A minibinder for Flowering locus T-5, mutation by mutation

Flowering locus T-5 is a plant protein from a family known for regulating flowering. The site considered here consisted mostly of loops, with a short stretch of helix and a few strand residues, and it mixed hydrophobic and charged side chains. All structures and binding effects described here were computed, and none was measured.

Target sequence: MPREREPLVVGRVIGDVLDPFTRSIGLGVIYRDREVNNGCELRPSQVINQPRVEVGGDDLRTFYTLVMVDPDAPSPSDPNLREYLHWLVTDIPATTGASFGQEIVCYESPRPTMGIHRFVFVLFRQLGRQTVYAPGWRQNFNTKDFAELYNLGLPVAAVYFNCQRESGSGGRRRSAD

Starting binder, 72 residues: SVPESILRLIKLLKKEPDEELQKINVEIIVRVVNSNLYDEFLELLEWLIKNAKDKEVKAYFKKAYAEVKARQ

The binder met the site with its first two helices and the loop between them, reaching from target Phe100 across Thr95 and Pro93 to Leu60. Each step mutated the parent sequence, meaning the best design up to that point, and was compared with it.

Step 1 changed binder Arg31 to Gln, and the variant was predicted to bind far worse. From helix 2, the arginine had hydrogen-bonded to the backbone of target Phe100 and Gly101. With glutamine, the binder could not be placed reliably, perhaps because this shorter, neutral side chain could not make the same bonds.

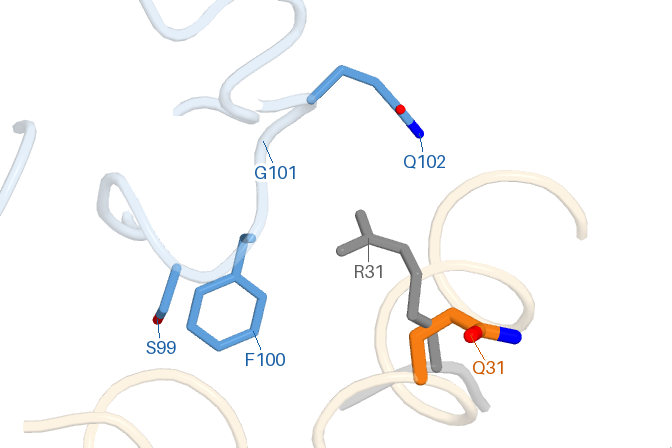
Binder Arg31 (gray) to Gln (orange), with target Ser99, Phe100, Gly101 and Gln102 in blue. These views use one predicted model apiece and draw its polar contacts as dashes; the text counts only contacts that most of the models share.

Step 2 changed Arg31 to Thr, and predicted affinity fell sharply. Again no dependable complex emerged. Threonine is shorter still, so both results suggested that polarity alone could not replace arginine's reach and charge.

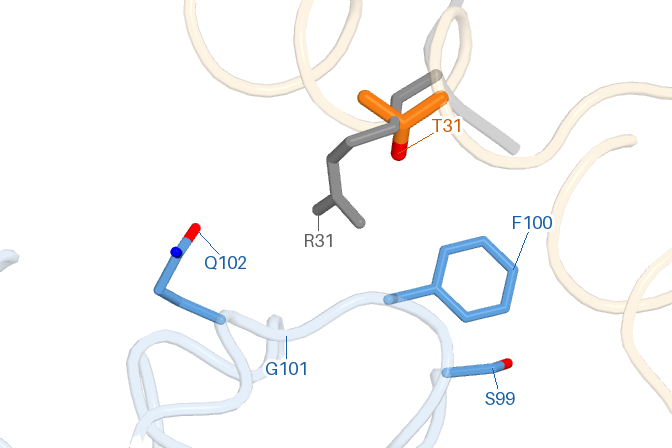
Arg31 to Thr, near target Phe100 and Gly101.

Step 3 combined Leu12 to Ala, Ile24 to Val and Ile28 to Val, a set computed to be strongly unfavorable. Leu12 had rested on target Leu60 and Thr95, Ile24 on Arg129, and Ile28 on Pro93 and Phe100. The binding mode became uncertain. Trimming all three probably removed too much hydrophobic surface, though their separate costs were unknown.

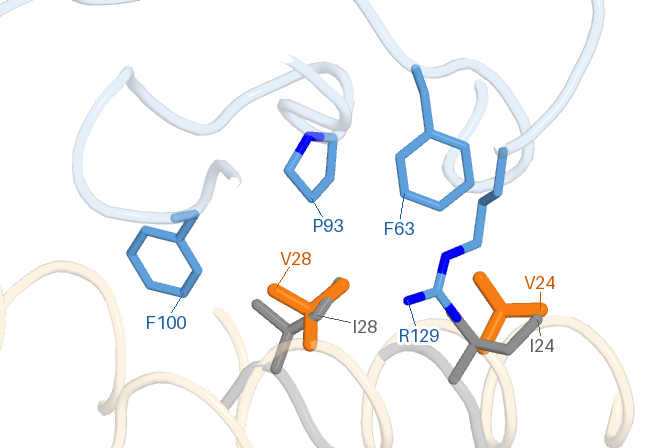
Ile24 to Val and Ile28 to Val, with target Phe63, Pro93, Phe100 and Arg129.

Step 4, Ser5 to Phe, brought a large decline in predicted affinity. The serine in helix 1 had sat against target Thr96 and Phe100, and the variant had no well-defined placement. There may have been too little room for a ring.

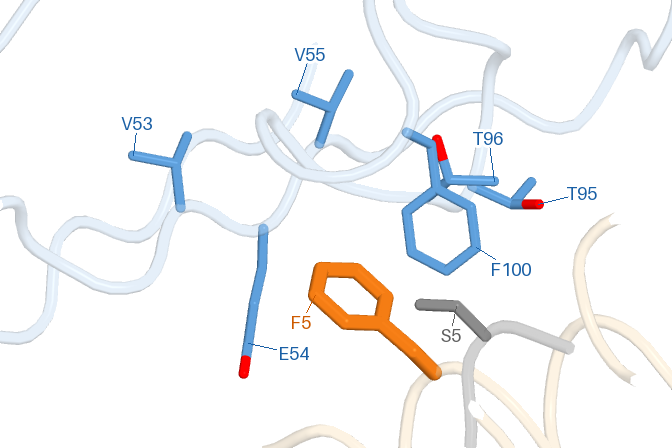
Ser5 to Phe, near target Glu54, Thr95, Thr96 and Phe100.

In step 5, the Leu21 to Glu variant was predicted to bind worse. Leu21 had lain against target Leu60 and Arg61. Glutamate might in principle pair with that arginine, but no reliable complex supported this, and the lost nonpolar contact plausibly mattered more.

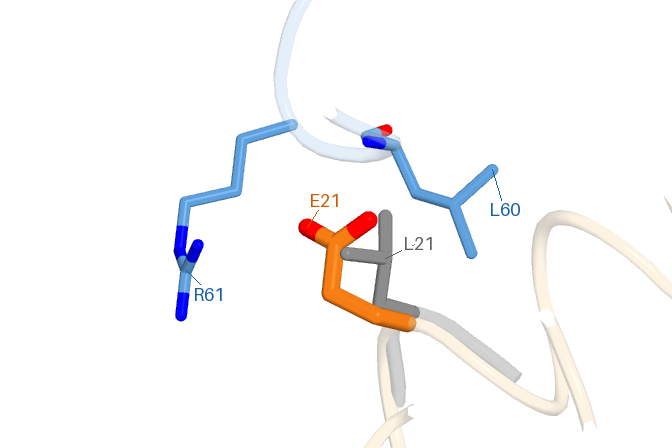
Leu21 to Glu, overlaid on the parent's pose beside target Leu60 and Arg61.

Step 6 made Ile6 to Val, Leu37 to Ala and Lys55 to Pro, and predicted affinity improved. Valine kept isoleucine's contact with target Phe100. Binder positions 37, in a loop, and 55, in helix 4, had no lasting contact with the target before or after, so the contacts did not explain the gain. All three mutations entered the parent sequence.

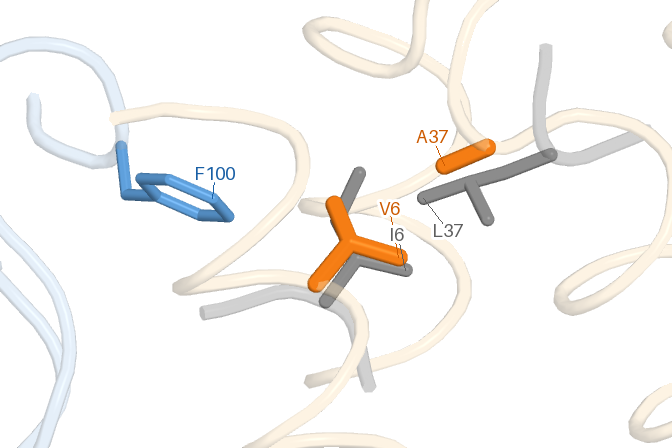
Ile6 to Val and Leu37 to Ala, shown with target Phe100.

Step 7 paired Leu12 to Pro with Glu16 to Leu, which was modelled as highly unfavorable. Both original residues had touched target Leu60, with Leu12 also meeting Thr95 and Glu16 forming a salt bridge to Arg61. The variant's position was unresolved. Proline could have disrupted helix 1, and leucine could not supply the bridge's charge.

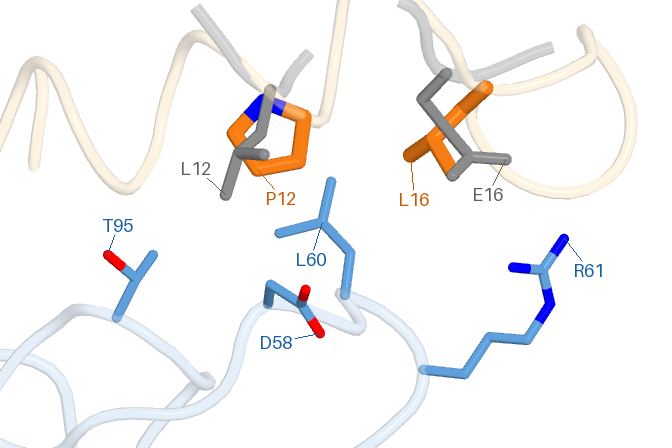
Leu12 to Pro and Glu16 to Leu, overlaid on the parent's pose near target Leu60, Arg61 and Thr95.

Step 8, Leu13 to Phe with Ile28 to Tyr, gave a steep decline in expected affinity. Leu13 had contacted target Leu60, and Ile28 had fitted against Pro93 and Phe100. No convincing arrangement was found, suggesting that one or both rings crowded the interface.

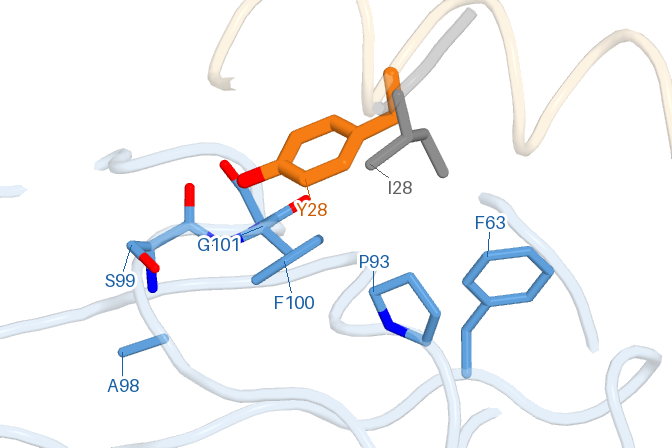
Ile28 to Tyr, overlaid on the parent's pose near target Phe63, Pro93 and Phe100.

Step 9 made Val2 to Ile, Val6 to Ile and Ala37 to Leu, and the variant was predicted to bind worse. Both isoleucines still met target Phe100, and Ile2 also reached Ser99. Elsewhere, binder Asp18 gained a salt bridge to target Arg61, while binder Leu13 lost touch with Leu60. The added contacts thus brought no net benefit, and no single mutation could be blamed.

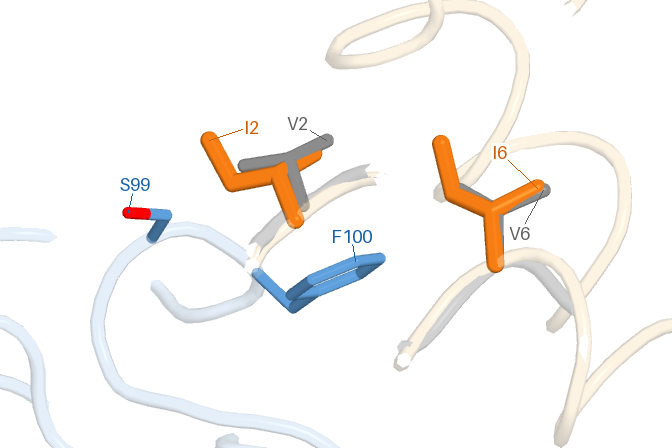
Val2 to Ile and Val6 to Ile, beside target Ser99 and Phe100.

Step 10 changed Ser5 to Asn and Asn36 to Glu, and computed affinity improved. Asparagine stayed against target Thr96 and Phe100, while loop position 36 made no consistent contact in either form. Binder Arg8 gained a salt bridge to target Glu54, so the benefit may have been indirect. Both mutations were carried forward.

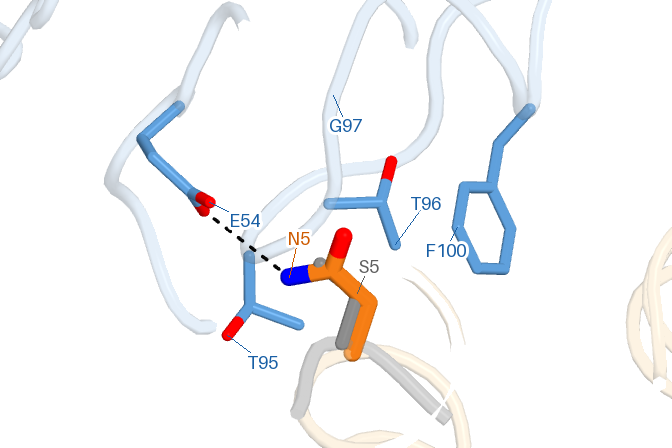
Ser5 to Asn, near target Glu54, Thr95, Thr96 and Phe100.

Step 11, Asn5 to Thr with Arg31 to Gln, was predicted to be very unfavorable. Threonine still touched target Thr96 and Phe100, but glutamine lost arginine's hydrogen bonds to the backbone of Ser99, Phe100 and Gly101. Binder Ser1 and Arg8 also lost their links to target Glu54, and Arg8 a hydrogen bond to Thr95. Given step 1, the change at position 31 may have been enough to explain the result.

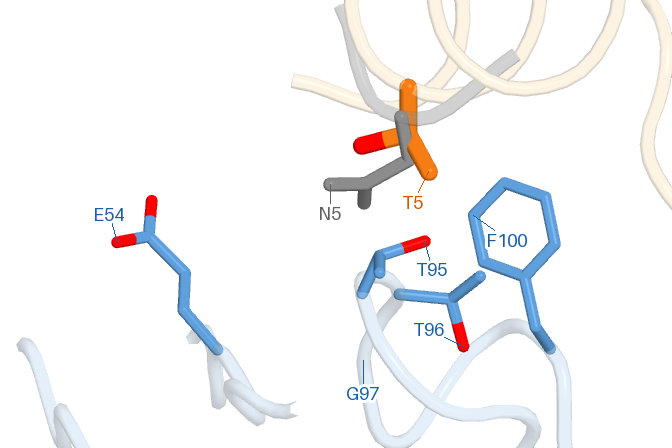
Asn5 to Thr, near target Glu54, Thr95, Thr96 and Phe100.

Step 12 joined Ile24 to Trp with Arg31 to Gln, and modelled affinity declined greatly. Ile24 had leaned on target Arg129, and Arg31 had held the backbone around Phe100. With no trustworthy complex, and glutamine already costly alone, tryptophan's effect could not be judged.

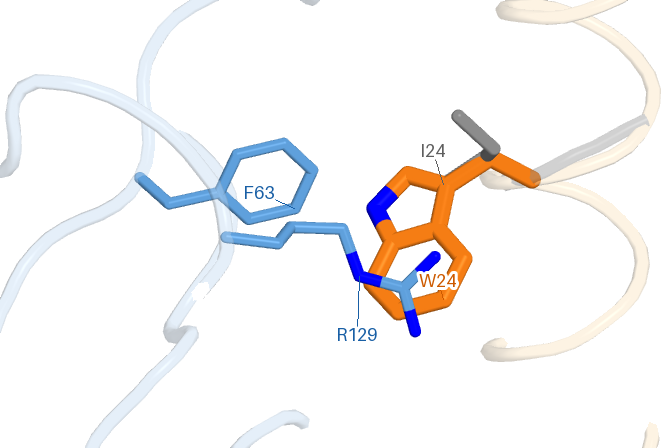
Ile24 to Trp, overlaid on the parent's pose beside target Phe63 and Arg129.

Step 13 made Arg8 to Ser, Leu12 to Glu and Val32 to Arg, giving a variant expected to bind far worse. Arg8 had bonded to target Glu54 and Thr95, Leu12 had covered Leu60 and Thr95, and Val32 had touched Phe100. No clear binding mode remained. Removing polar bonds and putting charges against hydrophobic residues could both have contributed.

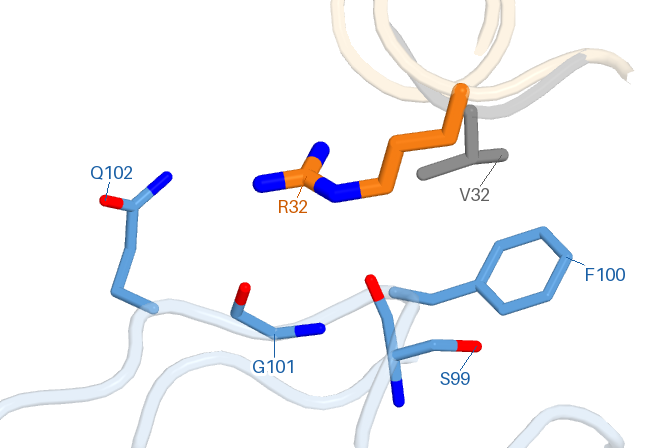
Val32 to Arg, overlaid on the parent's pose near target Ser99, Phe100, Gly101 and Gln102.

Step 14 changed Glu16 to Phe, and predicted affinity was greatly diminished. This loop glutamate had lain against target Leu60, and the variant could not be positioned with confidence. Phenylalanine ordinarily suits a leucine neighbor, so that contact did not explain the loss.

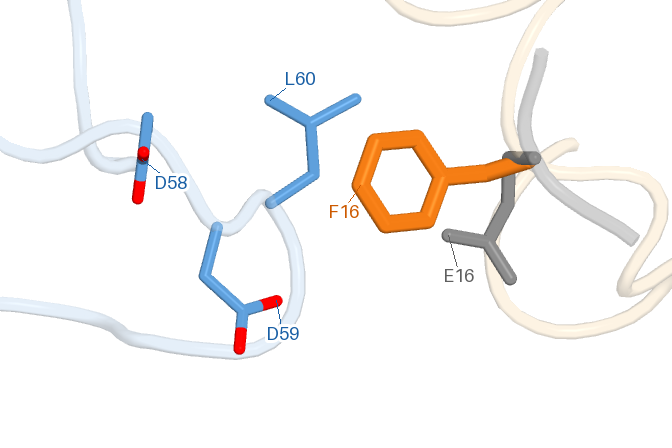
Glu16 to Phe, beside target Asp58, Asp59 and Leu60.

Step 15, Asn25 to His, was computed to be strongly favorable. The asparagine in helix 2 had only grazed target Leu60 and Pro93. Histidine packed against both and hydrogen-bonded to the Leu60 backbone, so its ring probably filled a gap while satisfying a polar group. The mutation joined the parent sequence.

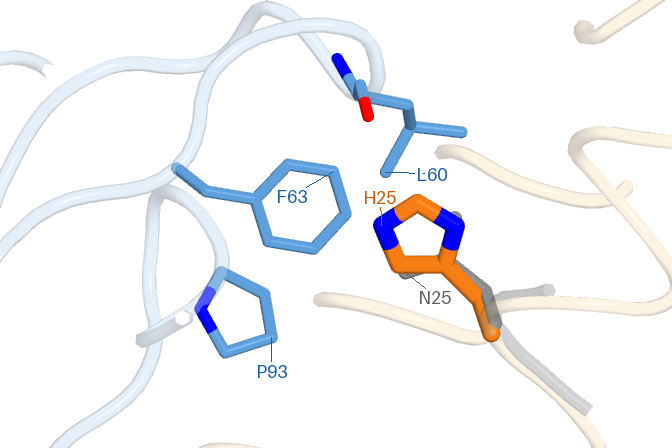
Asn25 to His, with target Leu60, Phe63 and Pro93.

Step 16 combined Val2 to Met, Arg8 to Thr and Glu16 to Met, with a large decline in predicted affinity. Val2 had contacted target Phe100, Arg8 had bonded to Glu54 and Thr95, and Glu16 had touched Leu60. The new interface was too uncertain to interpret. Losing arginine's bonds was one plausible cause, though it was not isolated.

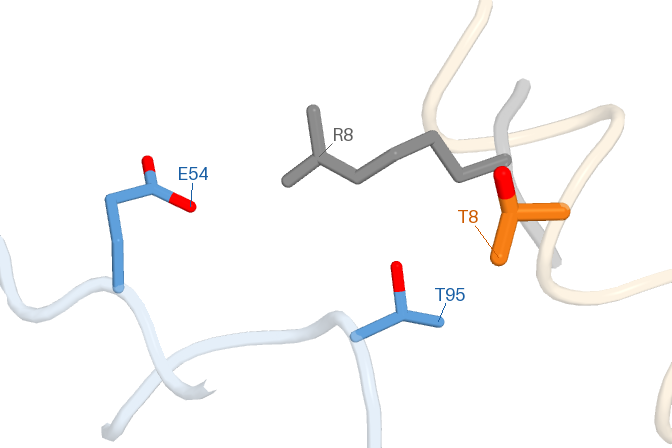
Arg8 to Thr, overlaid on the parent's pose beside target Glu54 and Thr95.

Step 17 made Asn5 to Tyr, Val6 to Tyr and Ile28 to Asp, and the variant was predicted to bind far worse. All three original residues had touched target Phe100, and Asn5 by now also hydrogen-bonded to Glu54 and the Thr95 backbone. The variant found no reliable fit, perhaps because the rings were too bulky or aspartate brought charge against Pro93 and Phe100.

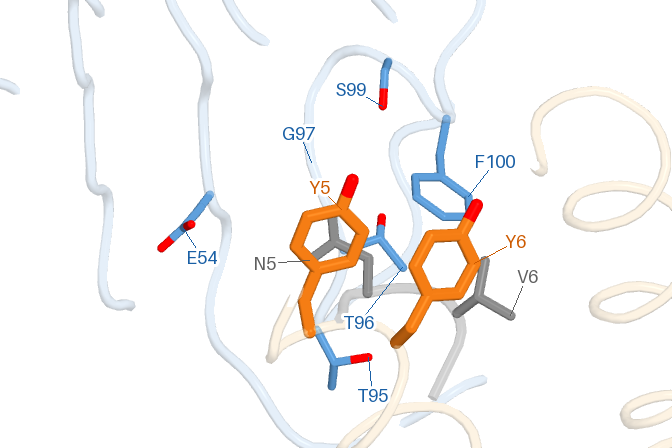
Asn5 to Tyr and Val6 to Tyr, near target Glu54, Thr95, Thr96 and Phe100.

The best design overall came from step 15. It carried Ser5 to Asn, Ile6 to Val, Asn25 to His, Asn36 to Glu, Leu37 to Ala and Lys55 to Pro. It was predicted to bind far better than the starting binder, with a confidently modelled interface.

Final sequence: SVPENVLRLIKLLKKEPDEELQKIHVEIIVRVVNSEAYDEFLELLEWLIKNAKDPEVKAYFKKAYAEVKARQ

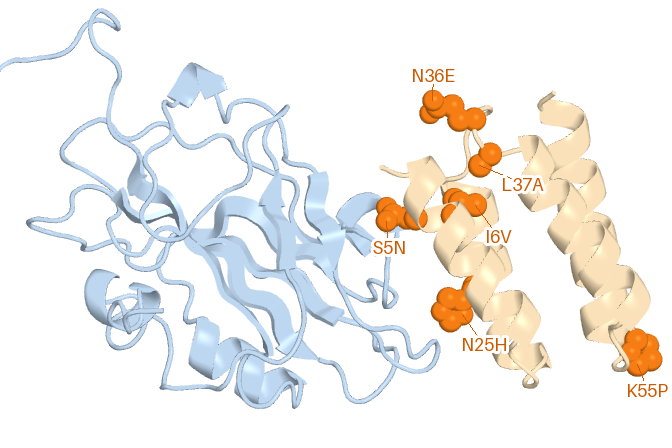
The final complex, with the target pale blue, the binder pale orange and side chains that differ from the start as orange spheres.

Taken together, the predictions favored a largely aliphatic face over two target residues. Binder Val2, Val6, Leu9, Ile28 and Val32 surrounded target Phe100, while Leu12, Leu13 and Leu21, joined by Glu16, covered target Leu60. They also favored polar side chains able to reach the target's backbone: His25 at Leu60, Arg31 around Phe100, and Asn5 and Arg8 at Thr95, the last two also engaging Glu54. Of these, His25 and Arg31 had the clearest support from single mutations.

The predictions disfavored shorter neutral residues at binder position 31, phenylalanine at 5 or 16, and glutamate at 21. Less certainly, because the mutations came in groups, they also argued against replacing Arg8, putting proline at 12, or shrinking, charging or adding aromatic bulk to the hydrophobic contacts at 12, 13 and 28.